Researcher: A histidine on a target loop, with a binder phenylalanine resting against it, marks this site on cobalt-precorrin-7 C(5)-methyltransferase from Salmonella typhi.

The target sequence is MLTVVGMGPAGRHLMTPAALEAIDHADALAGGKRHLAQFPAFGGERFTLGADIGALLSWIAARRDKGIVVLASGDPLFYGIGTRLVAHFGIEQVRIIPGISAVQYLCAQAGIDMNDMWLTSSHGRCVSFEQLANHRKVAMVTDARCGPREIARELVARGKGHRLMVIGENLAMENERIHWLPVSAVNADYEMNAVVILDER

The starting 65-residue minibinder is MSLSDYLSANATAEEKEAWGRAYLADRGITDPEELDEIFAGADLAAIPVEELKEHLAQLFFAAFH

The two are predicted to dock like this:
């Protein structure tokens, strides 16, 4: 049985009991080095996920008779490894246990309801700025190539500079910061972040 | 702009690794031994550029959570 569990935005205290139980019952545990480090007492077989996801896929395929847990950052299906594993093995072969996504965590910290929210990401890919501009409420994770300043510039160009950008910087870390800025006032670089773009508080 | 912004769709395995190392270092994975472990044994020639970018972006989140 292959199970992918969401780690959420922080340590074990923000993981679901179902995720922790799945790990406790697993024969084998796979994930990034820093995720695996949160489970030092796990006594089963370990796979450290590096740059080659194909190596993970082969490792799983060789262990079809084992209880395997794969650790995913945040939520497995919000631009996460769960999507790739479901695509490769099929939904009938993969159990997903959700985790708290960075966007969900930001909304909780900022007091923003998630109703009618368009969810996207600029991690490792281009985002449609036209779609961003045309949705009343947008939430996304970003990266350095397409971060808050770049998004703000594109929204201003499309007449949306009056909207608000809520920037969650270093979410769930010691140096977490939440910024509320008009899109037109966003002109800085930020460390790791997620954003919400909306019309009013 | 960071060096991690420049990776051709026709990049070689060596270019993919150099890009990946720079990408992760810009995001706080600076220990050379950890970087060596991440790329050890990876068949980067077989990994499409867009797949590598998405996967390393996900791995970056793991590094800070």
């Amino acid at each position: 049985m292959l199970t992918v569990v969401g780690m959420g935005p922080a340590g074990r205290h923000l993981m679901t009991p179902a995720a922790l139980e799945a790990i406790d019952h697993a024969d084998a545990l796979a994930g990034g080095k820093r995720h695996l480090a949160q489970f030092p007492a796990f006594g089963g077989e370990r796979f450290t996920l590096g740059a080659d996801i194909g190596a993970l896929l082969s490792w799983i395929a060789a262990r079809r008779d084992k209880g395997i847990v794969v650790l995913a950052s945040g939520d497995p299906l919000f631009y996460g490894i769960g999507t790739r594993l479901v695509a490769h093995f099929g939904i009938e072969q993969v159990r997903i246990i959700p985790g708290i996504s960075a966007v969900q965590y930001l909304c909780a910290q900022a007091g923003i309801d998630m109703n009618d929210m368009w969810l996207t990401s600029s991690h490792g890919r281009c985002v449609s700025f036209e779609q961003l501009a045309n949705h009343r409420k947008v939430a996304m994770v970003t990266d350095a190539r397409c971060g808050p300043r770049e998004i703000a510039r594109e929204l201003v160009a499309r007449g949306k500079g009056h909207r608000l950008m809520v920037i969650g910087e270093n979410l769930a870390m010691e140096n977490e910061r939440i910024h509320w800025l008009p899109v037109s006032a966003v002109n800085a670089d930020y460390e790791m972040n997620a954003v919400v773009i909306l019309d009013e508080r | 702009m960071s060096l991690s912004d420049y990776l051709s769709a026709n990049a070689t395995a060596e270019e993919k690794e150099a890009w990946g190392r720079a990408y992760l270092a810009d995001r706080g994975i600076t220990d050379p031994e950890e970087l060596d472990e991440i790329f050890a044994g990876a068949d980067l020639a077989a990994i499409p550029v867009e797949e590598l970018k998405e996967h390393l972006a996900q791995l970056f989140f793991a590094a800070f959570h």

Modeller: All structures and binding effects here are computed, with no experimental measurement behind them. The binder's third helix supplies most of the interface, including Phe61 against that histidine, target His123. Its second helix pairs acids with target Lys33 and Arg34. Each candidate is built on the incumbent, the best design so far.

Researcher: My budget covers only improvements. Does D43N with H55Q and F61Y qualify?

Modeller: It doesn't; predicted binding goes down. Binder loop residue 43 keeps its backbone bond to target Asp52, but Gln55 loses target Leu49, Gly50 and Ala51. Binder Tyr61 trades target Met192 for a hydrogen bond to Thr142. Lost packing may be the cost.

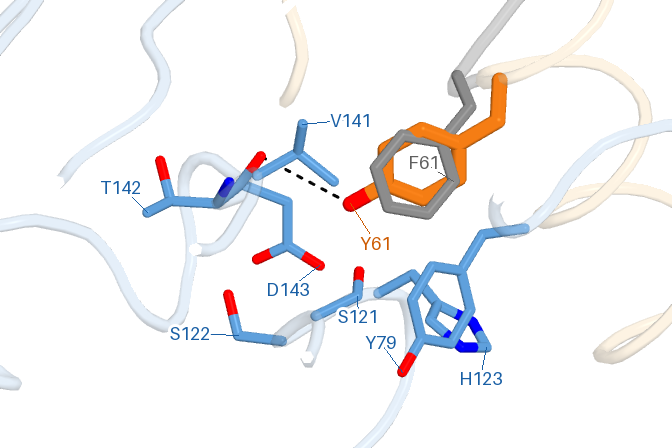
F61Y near target His123 and Thr142, with the old side chain gray, the new orange and target residues blue. These views use one predicted model apiece and draw its polar contacts as dashes; the discussion ignores those that don't recur across predictions.

Researcher: True or false: E37W, A62W and F64L together would outperform the incumbent.

Modeller: False, they are predicted to underperform. Binder Trp37 forfeits the salt bridge to target Lys33, and Leu64 loses target Met173. Binder Trp62 reaches target Leu49, Ser73 and Ile81, but the pose shifts, perhaps to accommodate its bulk.

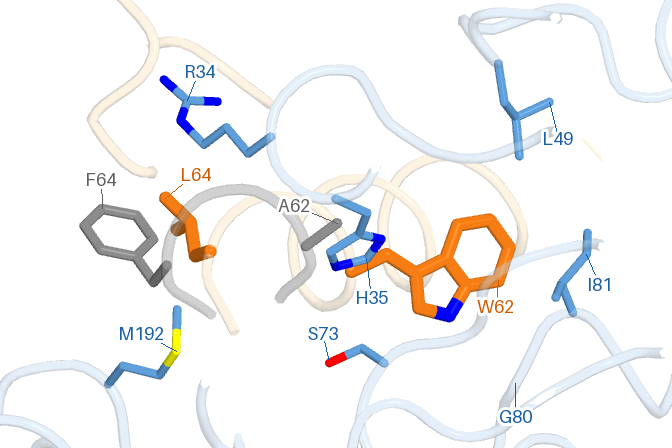
A62W and F64L with target His35, Ile81 and Met192.

Researcher: Is A9R with A63L and H65Q neutral for binding?

Modeller: No, it's predicted to be detrimental. Binder Arg9 finds no steady partner, Leu63 loses its backbone bond to target Arg34, and terminal Gln65 leaves target Pro9 for the Ser73 region. The binder's tip may be less well seated.

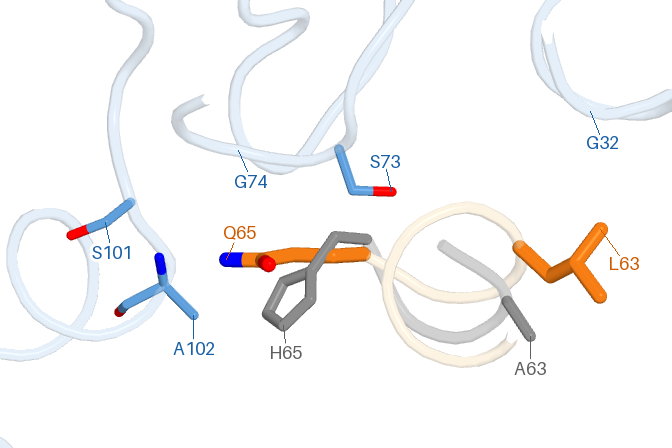
H65Q and A63L with target Gly32, Ser73 and Ala102.

Researcher: Could D5E with H55N give a tighter hold?

Modeller: No, the modelled hold stays similar. Binder Glu5 leaves target Arg145, which binder Ser4 picks up. Binder Asn55 bonds to the target backbone at Ala51 instead of Gly50, so the exchanges may balance.

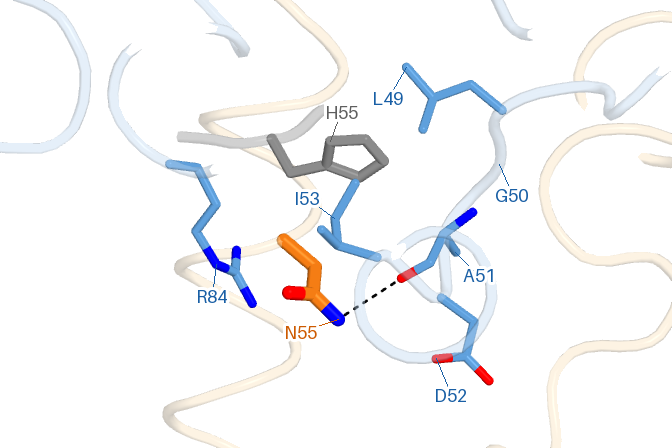
H55N with target Gly50, Ala51 and Ile53.

Researcher: Explain what F61H with H65Y does to binding.

Modeller: It leaves predicted binding unchanged. Binder His61 retains target His123 and Val141, while Tyr65 takes over contact with target Met192. The new rings apparently cover much the same surface.

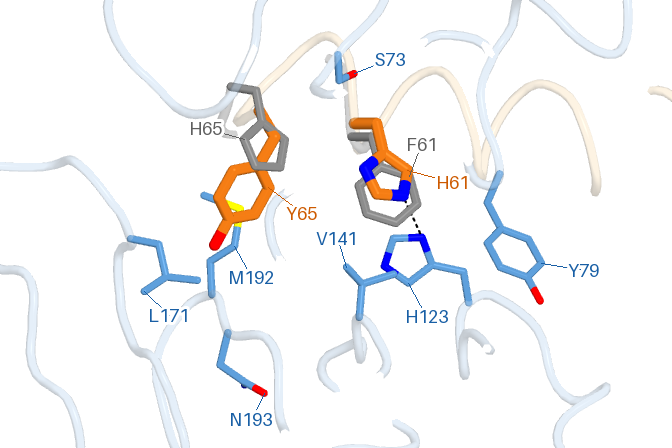
H65Y and F61H with target His123, Val141 and Met192.

Researcher: Does D5E with E37T and A42R earn a place in my budget?

Modeller: It doesn't; predicted binding falls sharply. No reliable pose emerges, so contacts cannot explain it. The swaps do remove the acid facing target Lys33 and enlarge a binder loop alanine that lay against target Asp52.

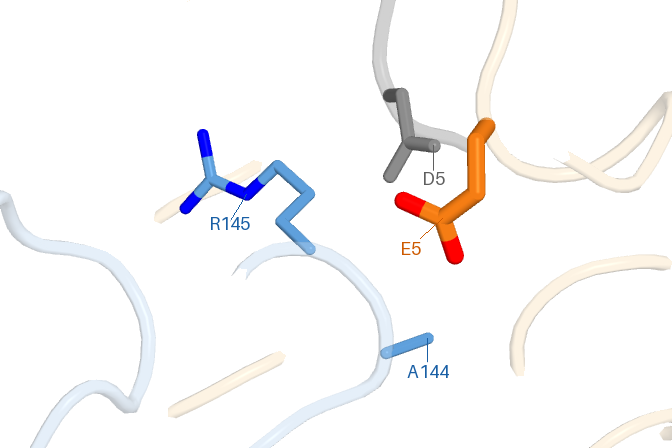
D5E with target Ala144 and Arg145.

Researcher: True or false: E37D would beat the incumbent.

Modeller: False, the two are predicted to tie. The shorter acid still forms a salt bridge with target Lys33, suggesting that this pairing tolerates either length.

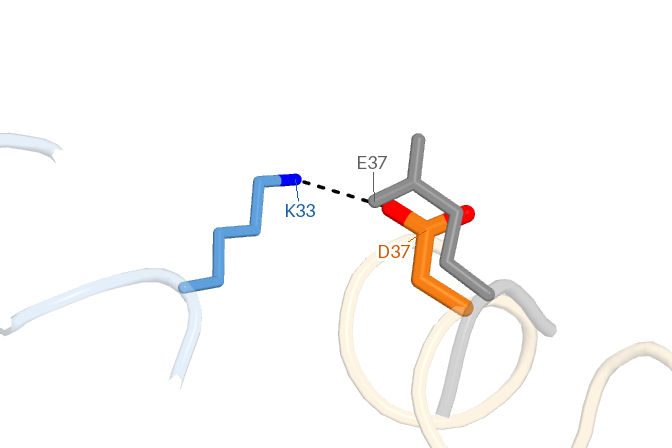
E37D with target Lys33.

Researcher: Is R27N with K53D a neutral change?

Modeller: Yes, neutral in the predictions. On the binder's first helix, Asn27 bonds to the backbone of target Ala144. Binder Asp53 touches target Gly124 and removes a positive charge near Arg145. Packing lost at target Ile53 and Ile81 may offset that relief.

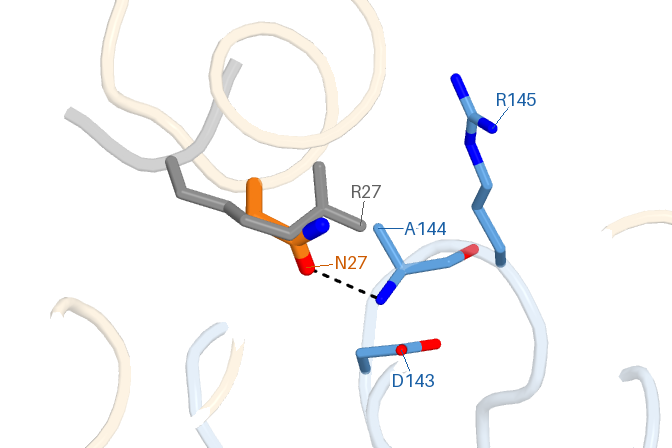
R27N with target Asp143, Ala144 and Arg145.

Researcher: Could H65F tighten the hold?

Modeller: No, a similar hold is expected. Phenylalanine cannot make histidine's side-chain hydrogen bond to target Pro9, but it settles against target Arg34, apparently an even trade.

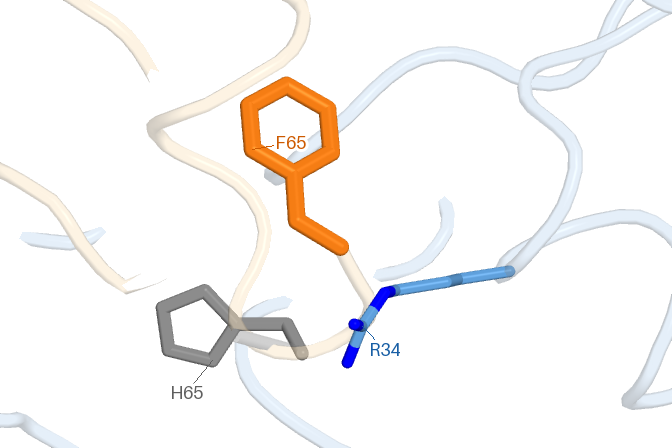
H65F with target Arg34.

Researcher: Explain the effect of L3Y, A25I and A62E together.

Modeller: They greatly enhance predicted binding, and this candidate becomes the incumbent. Where alanine only touched target His35, binder Glu62 lies against target Leu49, Ala72 and Ile81 and hydrogen-bonds to the backbones of Ser73 and Ile81. Backbone amides can satisfy a carboxylate without any positive partner. Binder Tyr3 only grazes target Arg145 and Ile25 has no steady contact, so A62E is the likeliest contributor, though it isn't isolated.

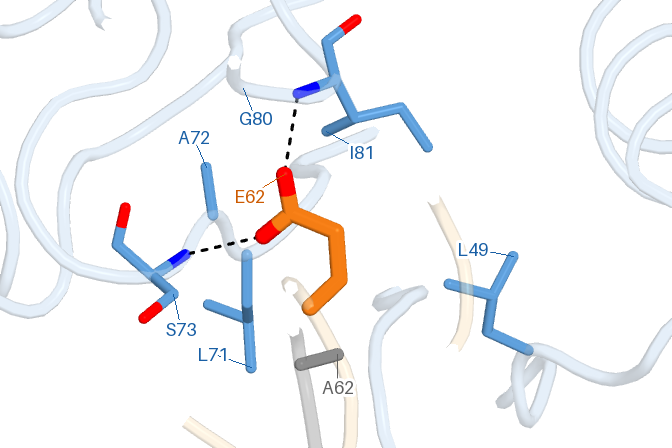
A62E with target Leu49, Ala72, Ser73 and Ile81.

Researcher: Does H55N with Q58I qualify for my budget?

Modeller: It qualifies; predicted binding goes up, and both swaps carry forward. Binder Asn55 trades a bond to target Ile53's backbone for bonds to Ala51 and Arg84. Binder Ile58 keeps target Ile53 and Ile81 and adds Gly80 and Arg84. A branched hydrocarbon plausibly suits those isoleucines better than glutamine does, but the credit belongs to the pair.

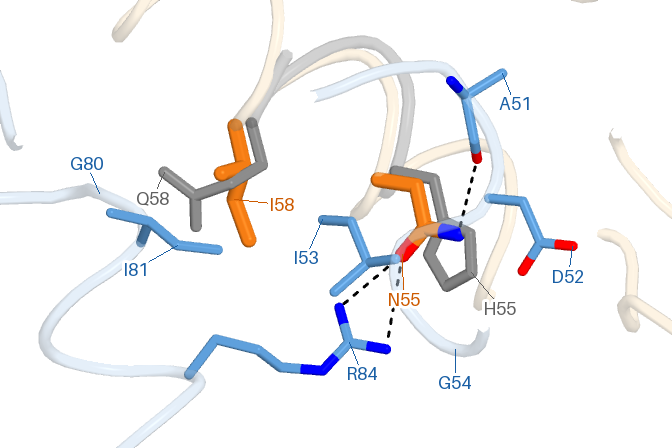
Q58I and H55N with target Ala51, Ile53, Ile81 and Arg84.

Researcher: True or false: N55M would outperform this incumbent.

Modeller: False, it is predicted to underperform slightly. Methionine lies against target Leu49, Ala51 and Ile53 but gives up the hydrogen bonds to Ala51 and Arg84. The added packing seems not quite to repay them.

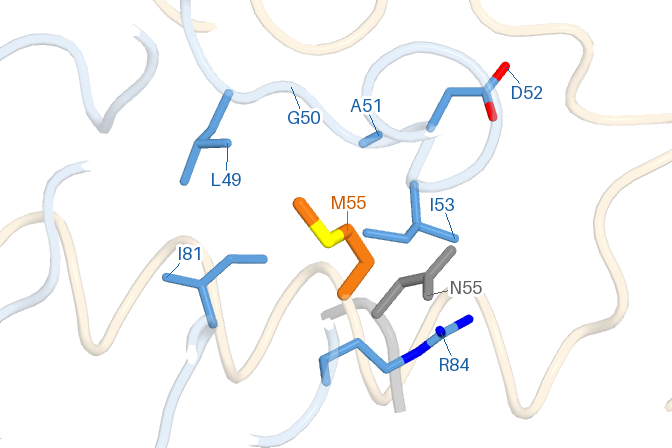
N55M with target Leu49, Ala51, Ile53 and Arg84.

Researcher: Is D5E alone neutral?

Modeller: Yes, computed binding is about the same. This binder loop position goes from no steady contact to brushing target Arg145, probably too lightly to matter.

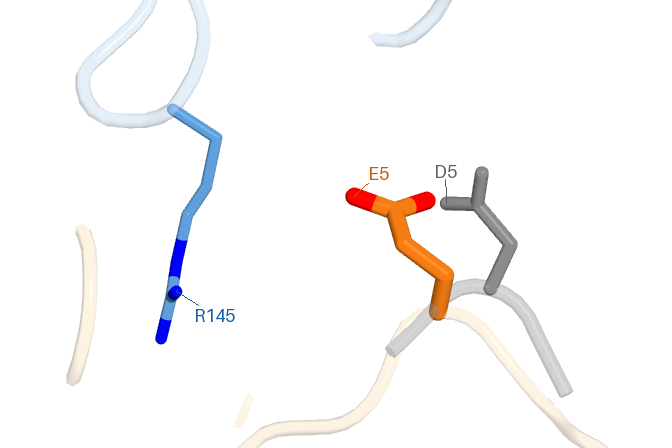
D5E with target Arg145.

Researcher: Could D26R, A63D and H65V give a firmer grip?

Modeller: No, the predicted grip stays similar. Binder Asp63 gains a salt bridge to target Arg34 and bonds to the nearby backbone, while Arg26 loses the bridge to target Arg145, possibly cancelling the gain. Binder Val65 preserves the contacts with target Ser73 and Met192.

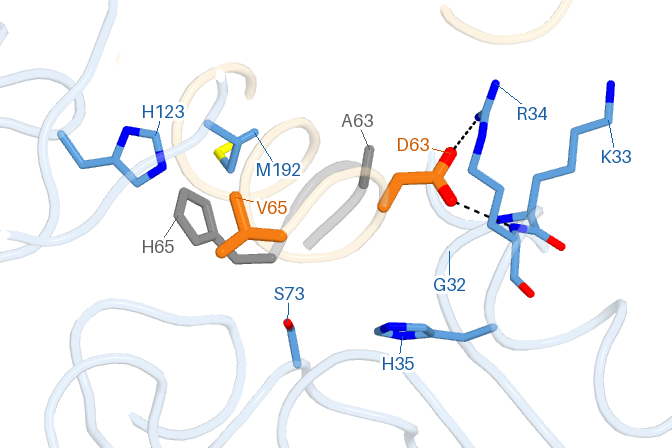
H65V and A63D with target Arg34, Ser73 and Met192.

Researcher: Explain what D26Q, A42H and E54W do.

Modeller: They severely impair predicted binding. Binder Gln26 loses the bridge to target Arg145, while His42 presses on target Ala51 and Asp52, and binder Trp54 on target Arg84, where contact was light. Binder Asp43 and Ile58 lose target Asp52 and Ile53, respectively. Crowding is plausible, since the previous candidate lost the same bridge without a net penalty.

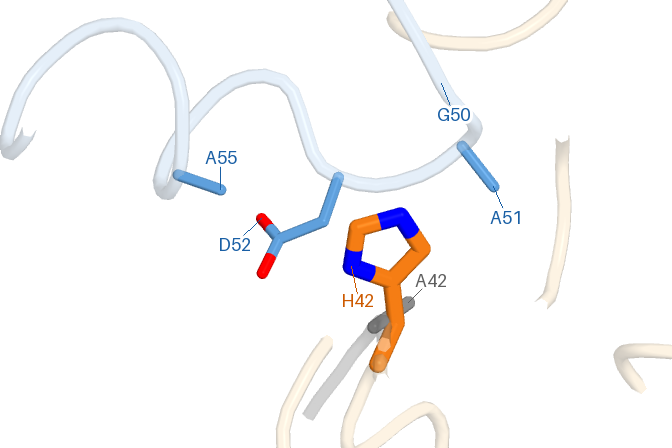
A42H with target Ala51 and Asp52.

Researcher: Is E37W with A63D an improvement I should budget for?

Modeller: It isn't; predicted binding is flat. Binder Asp63 again bridges to target Arg34, but Trp37 replaces its bridge to target Lys33 with packing, and binder Phe61 loses target Ser73 and Val141. Gains and losses appear to even out.

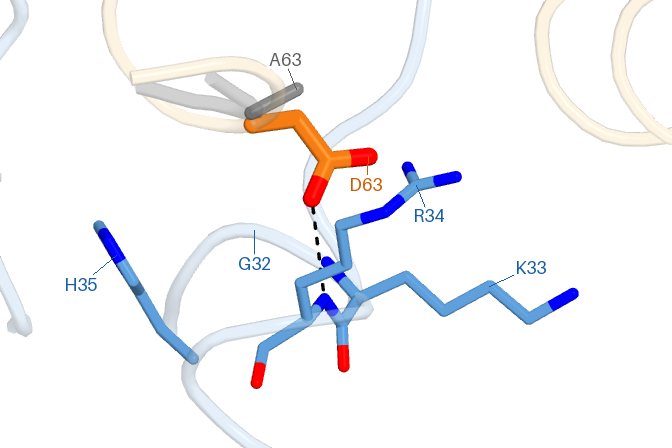
A63D with target Gly32, Lys33 and Arg34.

Researcher: True or false: A40E with F61Y and H65F would surpass the incumbent.

Modeller: False, the prediction is a tie. Binder Glu40 has no steady partner. Binder Tyr61 loses target Gly80 and Val141 but keeps Ser73, Tyr79 and His123, while binder Phe65 stays on target Met192. That retained ring packing may suffice.

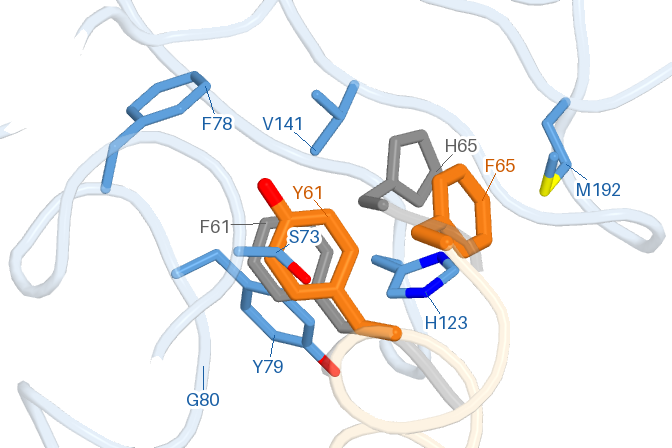
F61Y and H65F with target Tyr79, His123 and Met192.

Researcher: Is F60V neutral as far as binding goes?

Modeller: No, it's predicted to be slightly beneficial, and it is kept. Valine gives up target Met192 but still touches His123, which now bonds to the backbones of binder Ala57 and Phe61. The smaller side chain may let the helix settle closer.

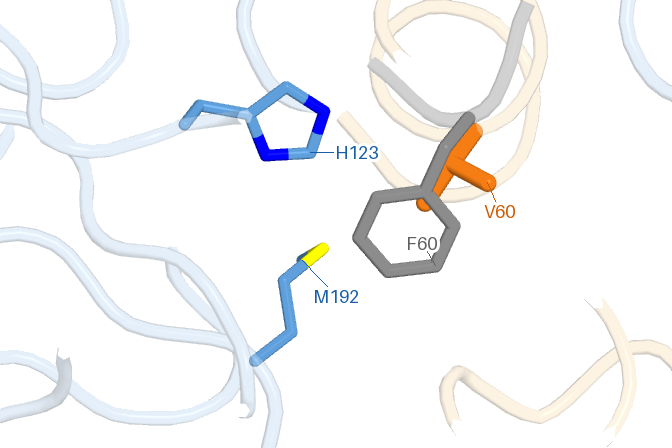
F60V with target His123 and Met192.

Researcher: Could R27H, E62A and H65N tighten the hold?

Modeller: No, the modelled hold is looser. Binder His27 loses the salt bridge to target Asp143, and Asn65 makes a backbone bond to target His35. Binder Ala62 keeps only a backbone bond to target Ser73, shedding glutamate's packing and side-chain bonds. That fits an important role for the glutamate, although three swaps share the result.

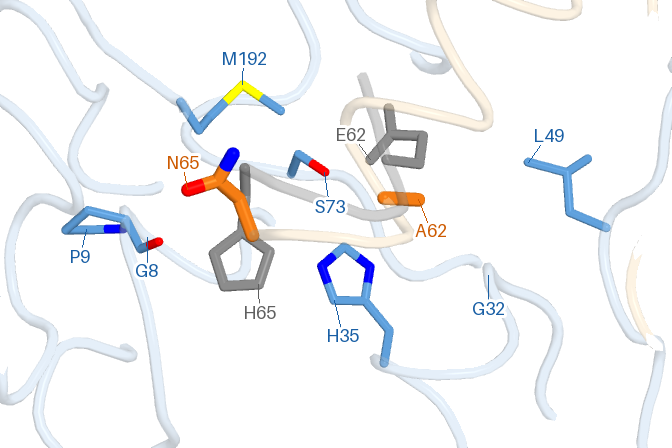
E62A and H65N with target His35, Leu49 and Ser73.

Researcher: Which candidate is best overall?

Modeller: The one carrying L3Y, A25I, H55N, Q58I, F60V and A62E. It is predicted to bind far better than the start, with a confidently modelled interface.

Its sequence is MSYSDYLSANATAEEKEAWGRAYLIDRGITDPEELDEIFAGADLAAIPVEELKENLAILVFEAFH

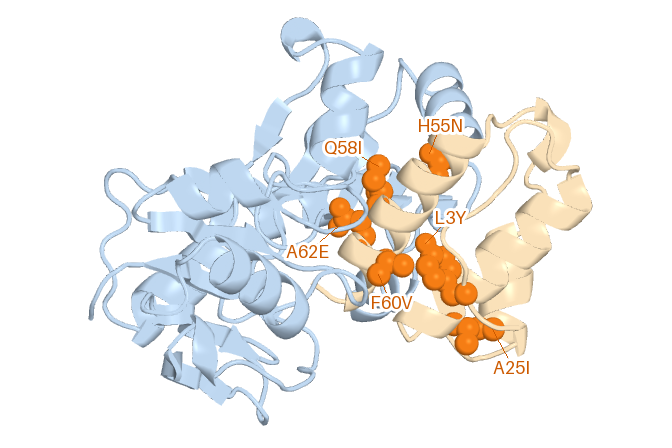
The final complex, with the target pale blue, the binder pale orange and side chains that differ from the start as orange spheres.

Researcher: What does this target want from a binder?

Modeller: The predictions favor a closely fitted third helix. Binder position 62 suits glutamate, which reaches the backbones of target Ser73 and Ile81, and 58 suits isoleucine against target Ile53 and Ile81; both inferences rest on combined swaps. Single swaps slightly favor hydrogen-bonding asparagine over methionine at binder 55, and compact valine over phenylalanine at 60. A ring at binder 61 covers target His123, though only rings are compared there.

Around that core, binder acids at 26, 34, 37 and 51 meet target Arg145, Arg34, Lys33 and Arg84, respectively, and binder Ile38 pairs its backbone with target Ala51. Binder positions 5 and 65 look tolerant.

The predictions disfavor combinations that put alanine or tryptophan at binder 62. Above all, they disfavor those that enlarge binder Ala42 beside target Asp52 while removing a salt-bridging acid, a pattern common to both of the steepest losses.